Student: The target is a DUF2441 domain-containing protein from an unclassified Pseudomonas.

Target sequence: MTKYFHIAPNMLGEGTVVLPGNFGRNLKAYSVGPRGPEGHFLNLARELIFESVRNQYHPEKVSRFEACFLFESYEDVRRFGHYIYTSGVIYEASIVNQDAKIHRGDFSMFQDHTLQQQISFIELHEGQAKDYWANPPQVRIGANGAWGVAAEILTDSPIRLERQIGFVNDPVL

Starting binder: NDRDEFRKEIIVWIRRLFDEMLSGADDGDDDDDDDLYKKLDEIFEKYENDNDDEDDFVDDFIDLMQELLKRYFKKREKKKK

The two are predicted to dock like this:
């Protein structure tokens, strides 16, 4: 049984089965986050671009709107988990369906549009989406200091939370 | 009141978002986006007139975004050499 890692917003309990699509449902629900309504609609617009690119060029791949999200390692959770839930609960998890679709995606492709780039919001995120769907995660090194491999796992299967192993905000060693 | 101010801010930010999404995509041929902005105005008018339809607004926004993207990809297909 391949072991993955999942970040939950609260303690769900060991043995819980998480159905796919929670991220998509949260995007479609109106909410005022720390960045206000602009942040919500910017995120939604970007995700719709990613889904449109998937539909156009990679329709066989797992939709982010209909997926469960996992990490491949505890180290990845510690590096990137705060982007999911700042006070999240870390679970060791398994994919329930043996024949489930899996997409290993480059999480770093979700960079915000800036006015410096001289291309439209659609053109920027279309390019990032094409890379996200077509290519494996890559080492990223740039002027903003982002580097390393930022891999996430998407699956169209339910996942089972096998064991609670910690919290996103646990102290760093 | 705070809710009315919040609604006005949403409209301003979403129009800005559409401007940003379309700003570099204009290729200048038969590309007429007036219809999309008209639909956006219709959605905003509905939202302003119906205080309890915030979830419907998100659904309408998603539908409009999907139409925008459909037209964008069709334009890209026609211009591809």
């Amino acid at each position: 049984m391949t072991k993955y890692f999942h970040i939950a917003p609260n303690m769900l309990g060991e043995g819980t089965v998480v159905l796919p699509g929670n991220f998509g449902r949260n995007l479609k629900a109106y909410s005022v986050g720390p960045r206000g309504p602009e942040g919500h609609f910017l995120n939604l617009a970007r995700e719709l671009i990613f889904e449109s690119v998937r539909n156009q060029y990679h329709p066989e791949k797992v939709s982010r709107f209909e997926a469960c999200f996992l990490f491949e390692s505890y180290e990845d959770v510690r590096r990137f988990g705060h982007y999911i839930y700042t006070s999240g609960v870390i679970y060791e998890a398994s994919i329930v369906n043996q024949d489930a679709k899996i997409h290993r995606g480059d999480f770093s492709m979700f960079q915000d549009h800036t006015l410096q780039q001289q291309i439209s919001f659609i053109e920027l995120h279309e390019g990032q989406a094409k890379d996200y769907w077509a290519n494996p995660p890559q080492v990223r090194i740039g002027a903003n200091g982002a580097w390393g491999v930022a891999a996430e796992i998407l699956t169209d299967s339910p996942i089972r939370l096998e064991r609670q192993i910690g919290f996103v905000n646990d102290p760093v060693l | 009141n705070d809710r009315d101010e919040f609604r006005k801010e949403i409209i301003v930010w979403i129009r800005r978002l559409f401007d940003e999404m379309l700003s570099g995509a204009d290729d200048g041929d038969d590309d007429d986006d007036d219809d999309l902005y008209k639909k956006l105005d219709e959605i905003f008018e509905k939202y302003e007139n119906d205080n309890d339809d915030e979830d419907d607004f998100v659904d309408d926004f998603i539908d409009l975004m999907q139409e925008l993207l459909k037209r964008y990809f069709k334009k890209r297909e026609k211009k591809k050499k």

All structures and binding outcomes here are computed predictions, not measurements.

What happens to binding when the binder carries W13H+L17F+D30K? Trp13 rests on the target's Glu38 and Leu17 on its Phe121, while Asp30 has no steady contact.

Tutor: Binding probably deteriorates sharply, so the starting design remains the incumbent. No reliable bound arrangement emerges, and no mutation can be singled out.

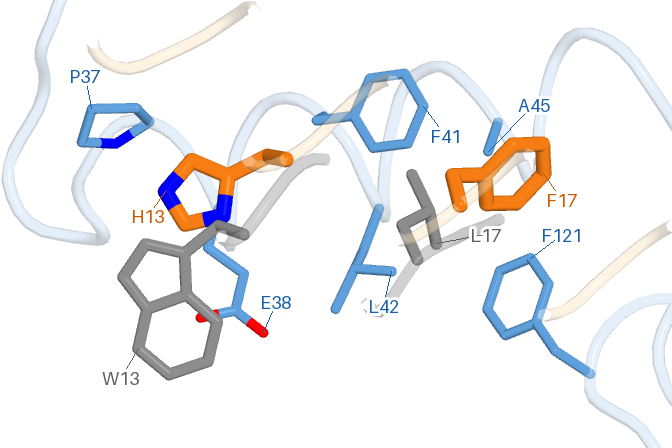
L17F and W13H near the target's Glu38, Phe41 and Phe121, with old side chains gray, new ones orange and target residues blue. These views use one predicted model apiece and draw its polar contacts as dashes; the discussion ignores those that don't recur across predictions.

Student: What would you expect from Q66V? Gln66 has no consistent partner on the target.

Tutor: Expect weaker binding, likely. Val66 only grazes the target's Leu48, but the binder shifts: its Phe6 leaves Val32, and its Ile10 trades Pro37 for Phe41. Even a position outside the interface can apparently affect how the binder sits.

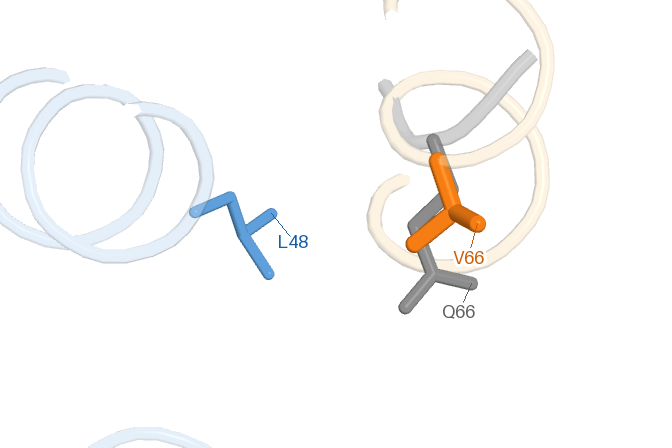
Q66V beside the target's Leu48.

Student: Glu77 just brushes the target's Gln56. If I introduce E77L, does binding go down?

Tutor: No, it is predicted to hold steady, and the incumbent stays. Leu77 brushes Gln56 too, probably too lightly for its chemistry to matter.

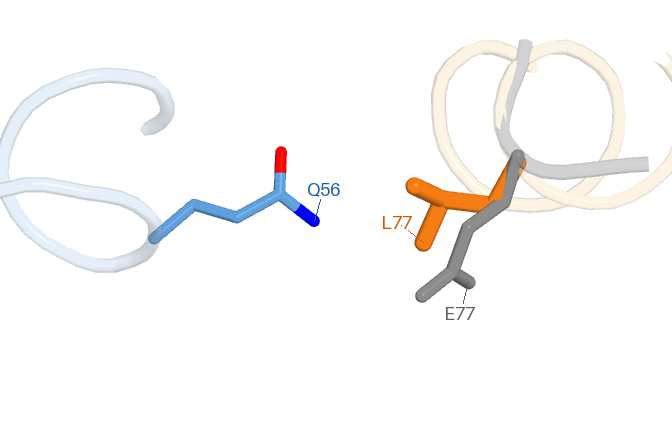
E77L beside the target's Gln56.

Student: What happens with L17V+I62L+L69D? Leu17 touches the target's Phe121, Ile62 its Lys28, Leu44 and Leu48, and Leu69 its Leu48, Ile49, Ser52 and Ile122.

Tutor: Binding probably deteriorates badly, and the complex cannot be placed with confidence. Burying Asp69's charge in a greasy patch is a plausible cause, though the other mutations may contribute.

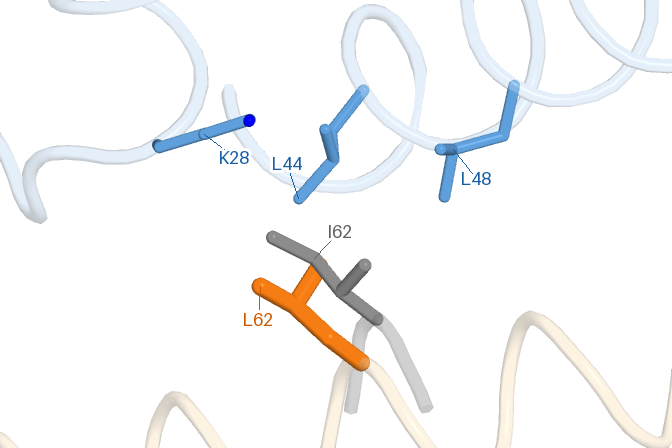
I62L overlaid on the incumbent's pose, by the target's Lys28, Leu44 and Leu48.

Student: What would you expect from W13H+Q66V, replacing the tryptophan on the target's Glu38 and the glutamine with no steady partner?

Tutor: Expect far weaker binding, with no dependable pose. Q66V alone costs less, which suggests that histidine, smaller and more polar, replaces Trp13 poorly here.

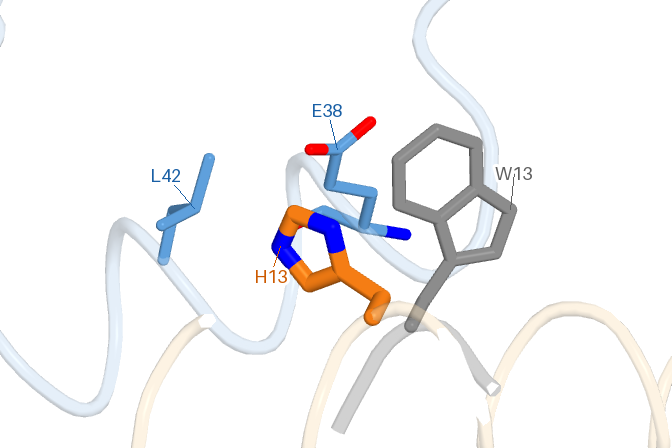
W13H overlaid on the incumbent's pose, by the target's Glu38 and Leu42.

Student: Tyr72 lies against the target's Ile122, Glu123 and Glu126, and hydrogen-bonds to Glu126. Does Y72L make binding go down?

Tutor: Yes, the prediction drops. Leu72 keeps only Ile122. Tyrosine seems to suit this mixed surface, offering a ring to the hydrophobic part and a hydroxyl to the acid.

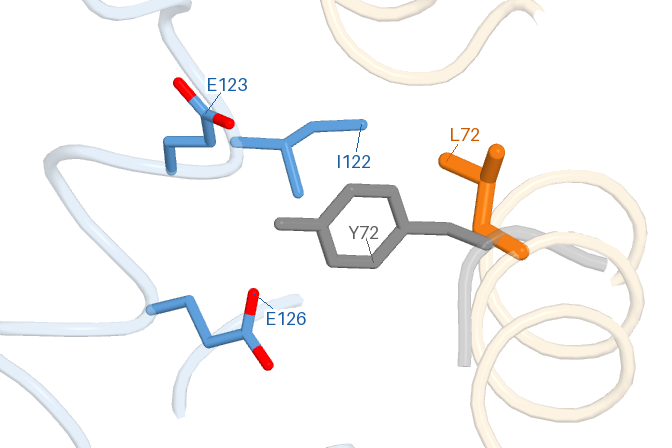
Y72L with the target's Ile122, Glu123 and Glu126.

Student: What happens with E9T+L17F? Glu9 has no regular contact, and Leu17 sits on the target's Phe121.

Tutor: Binding probably deteriorates greatly, leaving no trustworthy pose. Threonine may weaken the first helix, or phenylalanine may fit poorly; this round cannot separate them.

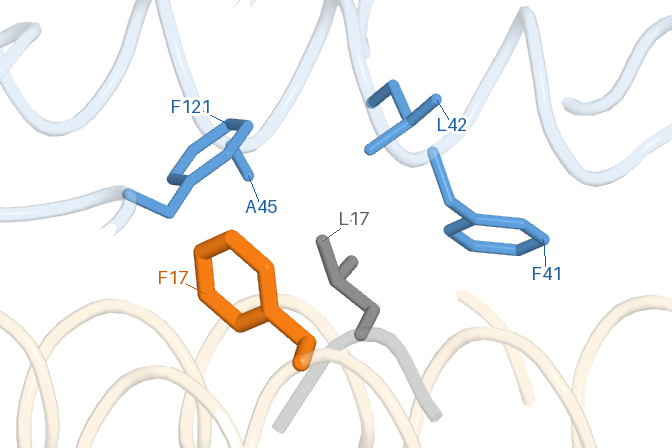
L17F overlaid on the incumbent's pose, by the target's Phe41, Leu42, Ala45 and Phe121.

Student: What would you expect from I10H+V58M+Q66V? Ile10 touches the target's Pro37, Val58 its Lys28, Tyr30 and Phe41, and Gln66 nothing steadily.

Tutor: Expect stronger binding, probably; this becomes the incumbent. His10 hydrogen-bonds to the target's Tyr30 and nestles against Tyr30, Pro37 and Phe41. The longer Met58 adds Ala29, while Val66 skims Leu48. The binder's Phe57 gains Tyr30, and its Leu17 leaves Phe121. A closer fit around the Tyr30 loop may explain the gain, but no mutation earns the credit alone.

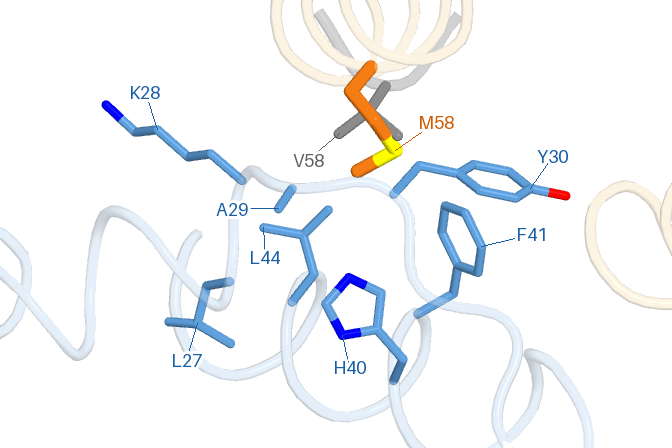
V58M with the target's Lys28, Ala29, Tyr30 and Phe41.

Student: Met58 now covers the target's Lys28, Ala29, Tyr30 and Phe41, and Tyr72 touches its Ile122 and bonds to Glu126. If I introduce M58Q+Y72H, does binding go down?

Tutor: Yes, it is predicted to drop steeply, with no convincing complex. Glutamine is more polar than methionine and histidine shorter than tyrosine, so both contact sites may suffer.

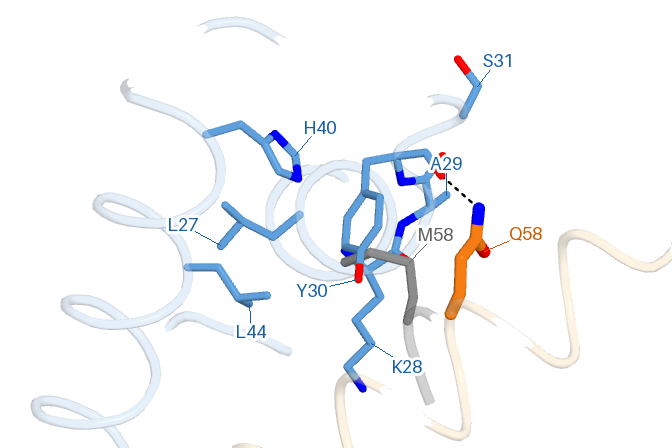
M58Q with the target's Lys28, Ala29 and Tyr30.

Student: What happens with E20D+Y72I? Glu20 grazes the target's Ser120 and Phe121, and Tyr72 still holds its Ile122 and Glu126.

Tutor: Binding probably deteriorates. Asp20 gains a hydrogen bond to Phe121's backbone, but Ile72 retains only Ile122. The binder's Phe73 picks up Ile122, while its Trp13, Val66's helix neighbor Ile62, and Leu69 each lose packing. Losing Glu126 echoes Y72L, though E20D could share the blame.

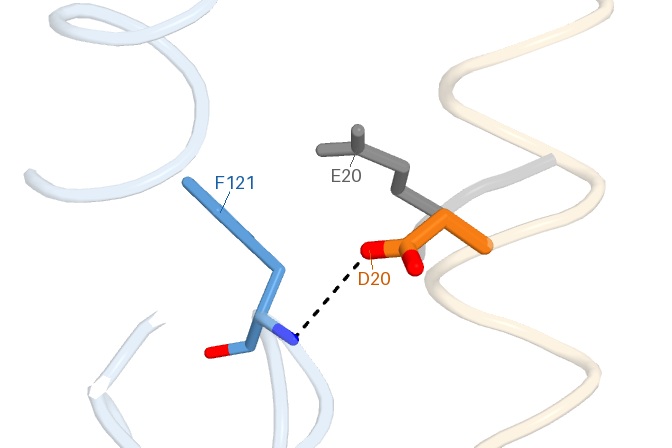
E20D beside the target's Phe121.

Student: What would you expect from F6Y+L17Y+F73L? Phe6 meets the target's Val32, Leu17 now its Phe41 and Ala45, and Phe73 its Ser52, Val53 and Glu126.

Tutor: Expect much weaker binding, likely. Tyr6 adds Gly33, Tyr17 exchanges Ala45 for Leu42, and Leu73 keeps the same partners. The binder's His10 loses its bond to the target's Tyr30, and its Phe57 and Met58 lose contacts nearby. That loosening may be the cost, but which mutation causes it is unclear.

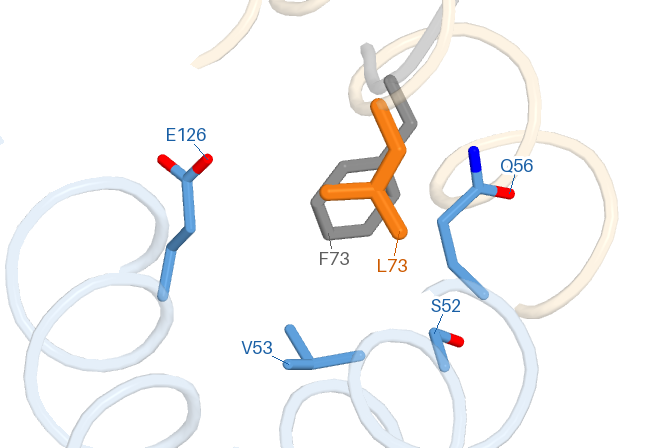
F73L with the target's Ser52, Val53 and Glu126.

Student: Glu20 is barely in reach of the target's Ser120 and Phe121, while Leu69 presses on its Leu48, Ile49 and Ile122. Does E20H+L69P make binding go down?

Tutor: Yes, it falls heavily in the prediction, and no clear pose remains. Proline lacks the backbone hydrogen a helix needs, so it likely distorts the third helix, although E20H is not tested separately.

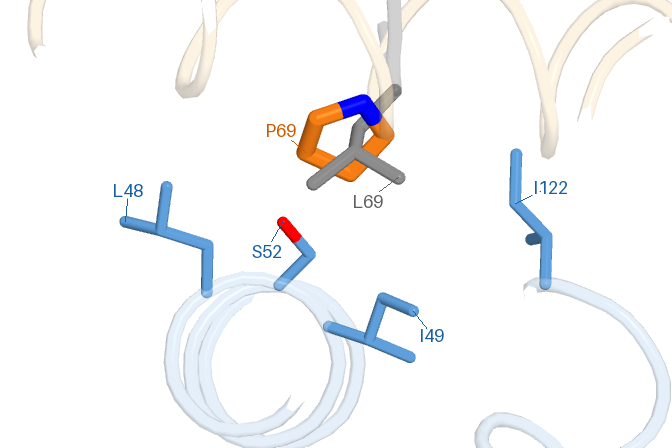
L69P overlaid on the incumbent's pose, by the target's Leu48, Ile49, Ser52 and Ile122.

Student: What happens with F6Y alone, where Phe6 rests on the target's Val32?

Tutor: Binding probably improves, and the incumbent takes on Tyr6. It still rests on Val32, so the contacts do not explain the gain. The earlier loss with F6Y+L17Y+F73L therefore seems to involve L17Y, F73L or both.

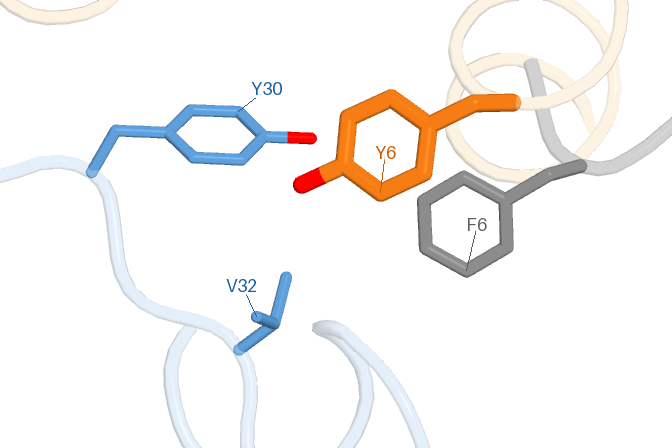
F6Y with the target's Tyr30 and Val32.

Student: What would you expect from M21E+F61M+M65K? Met21 touches the target's Phe121 and Ile122, Phe61 its Phe41 and Leu44, and Met65 its Ala45 and Leu48.

Tutor: Expect far weaker binding, without a credible pose. The mutations bring charges to hydrophobic surfaces and remove an aromatic ring, any of which could be costly.

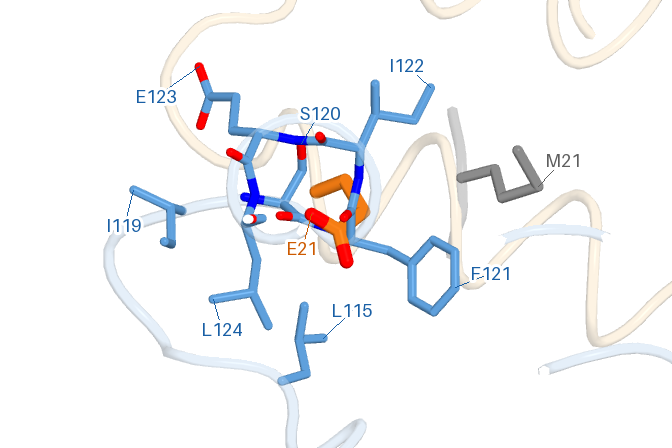
M21E overlaid on the incumbent's pose, by the target's Phe121 and Ile122.

Student: Glu54 leans on the target's Tyr30, and Arg76 forms a salt bridge with its Glu126, near the like-charged Lys130. If I introduce E54L+R76W, does binding go down?

Tutor: Yes, a large drop is predicted, and the placement becomes uncertain. Tryptophan cannot form that salt bridge, and leucine may suit the loop poorly, but their effects are entangled.

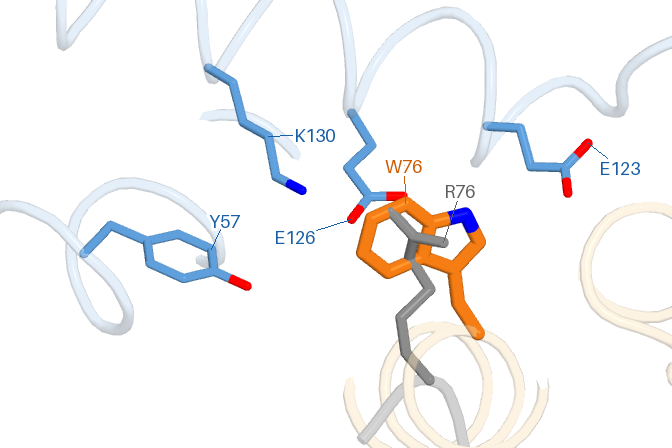
R76W overlaid on the incumbent's pose, by the target's Glu126 and Lys130.

Student: What happens with L17F by itself? Leu17 currently contacts the target's Phe41, Leu42 and Ala45.

Tutor: Binding probably stays level, so Leu17 stays. Phe17 keeps Leu42 and Ala45 but not Phe41. The binder's Glu54 gains the target's Val32 and its Glu77 bonds to Tyr57, while its Phe57 loses Tyr30. A larger hydrophobic group seems tolerable here, so the earlier losses with L17F may reflect its companion mutations or the older design.

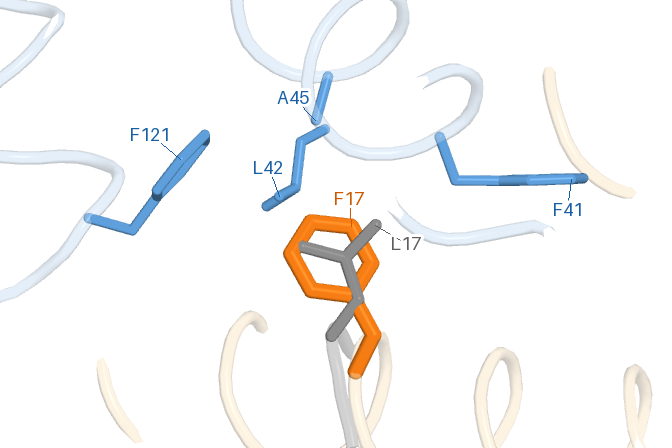
L17F with the target's Phe41, Leu42 and Ala45.

Student: What would you expect from L17K, replacing that same leucine on the target's Phe41, Leu42 and Ala45?

Tutor: Expect much weaker binding, likely. Lys17 reaches Phe41 and Leu42 but not Ala45. The binder's Phe57 also loses Phe41, and its Tyr72 stops packing against Glu126. Since phenylalanine is tolerated, charge on this nonpolar patch is a likelier problem than size.

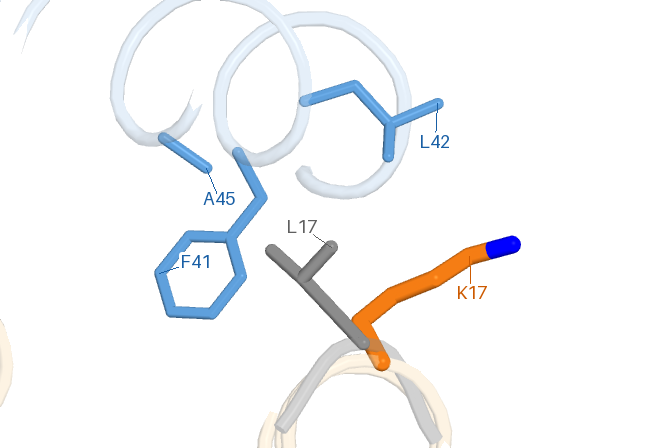
L17K with the target's Phe41, Leu42 and Ala45.

Student: Ile62 touches the target's Lys28 and Leu44, and Arg76 pairs with its Glu126, close to Lys130. If I introduce I62V+R76K, does binding go down?

Tutor: No, it is predicted to go up, and both mutations are kept. Val62 and Lys76 preserve those contacts, salt bridge included, and the binder's Arg3 gains the target's Val32. Slightly smaller side chains with the same chemistry may settle better, but the contacts say little about why, or which mutation matters.

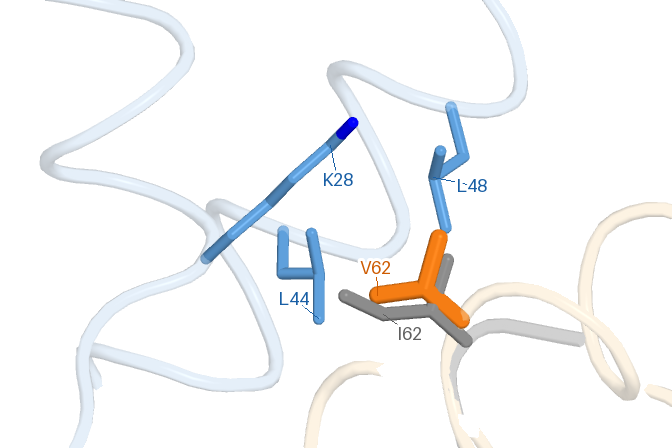
I62V with the target's Lys28, Leu44 and Leu48.

Student: Which design is best overall?

Tutor: This incumbent, carrying F6Y+I10H+V58M+I62V+Q66V+R76K. It is predicted to bind far better than the starting design, with a confidently modelled interface.

Final sequence: NDRDEYRKEHIVWIRRLFDEMLSGADDGDDDDDDDLYKKLDEIFEKYENDNDDEDDFMDDFVDLMVELLKRYFKKKEKKKK

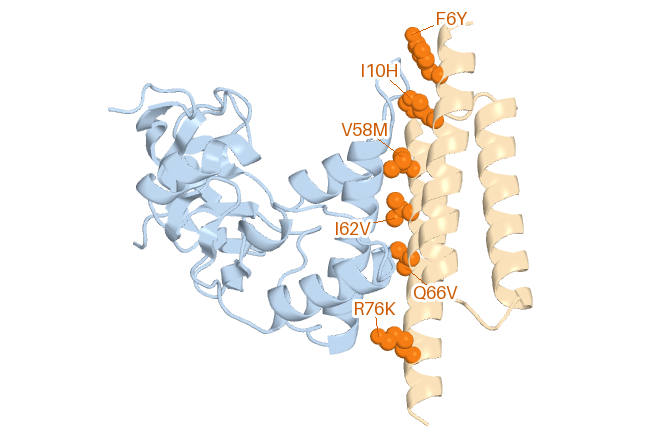
The whole final complex, with the target pale blue, the binder pale orange and side chains that differ from the start as orange spheres.

Student: What does this target want from a binder?

Tutor: The predictions favor a hydrophobic middle with polar contacts at either end. The binder's Ile14, Leu17, Met21, Phe57, Met58, Phe61, Val62, Met65 and Leu69 cover the target's helical face from Phe41 to Ile49, with Phe73 continuing onto Ser52 and Val53. Position 17 accepts leucine or phenylalanine.

At the target's loop from Tyr30 to Gly36, they favor tyrosine at binder position 6 and a design whose His10 hydrogen-bonds to Tyr30 and the loop backbone. The binder's Glu54 also bonds to that backbone, and its large Trp13 covers the neighboring Pro37, Glu38 and Leu42. At the other end, the target's Glu126 is best served by tyrosine at binder position 72 and a positive side chain at 76.

They disfavor charge in the hydrophobic middle, proline within the contact helix, and aliphatic replacements for Tyr72. Lysine at 17 and leucine at 72 are the clearest cases, since each is tested alone; the other warnings rest on combined mutations.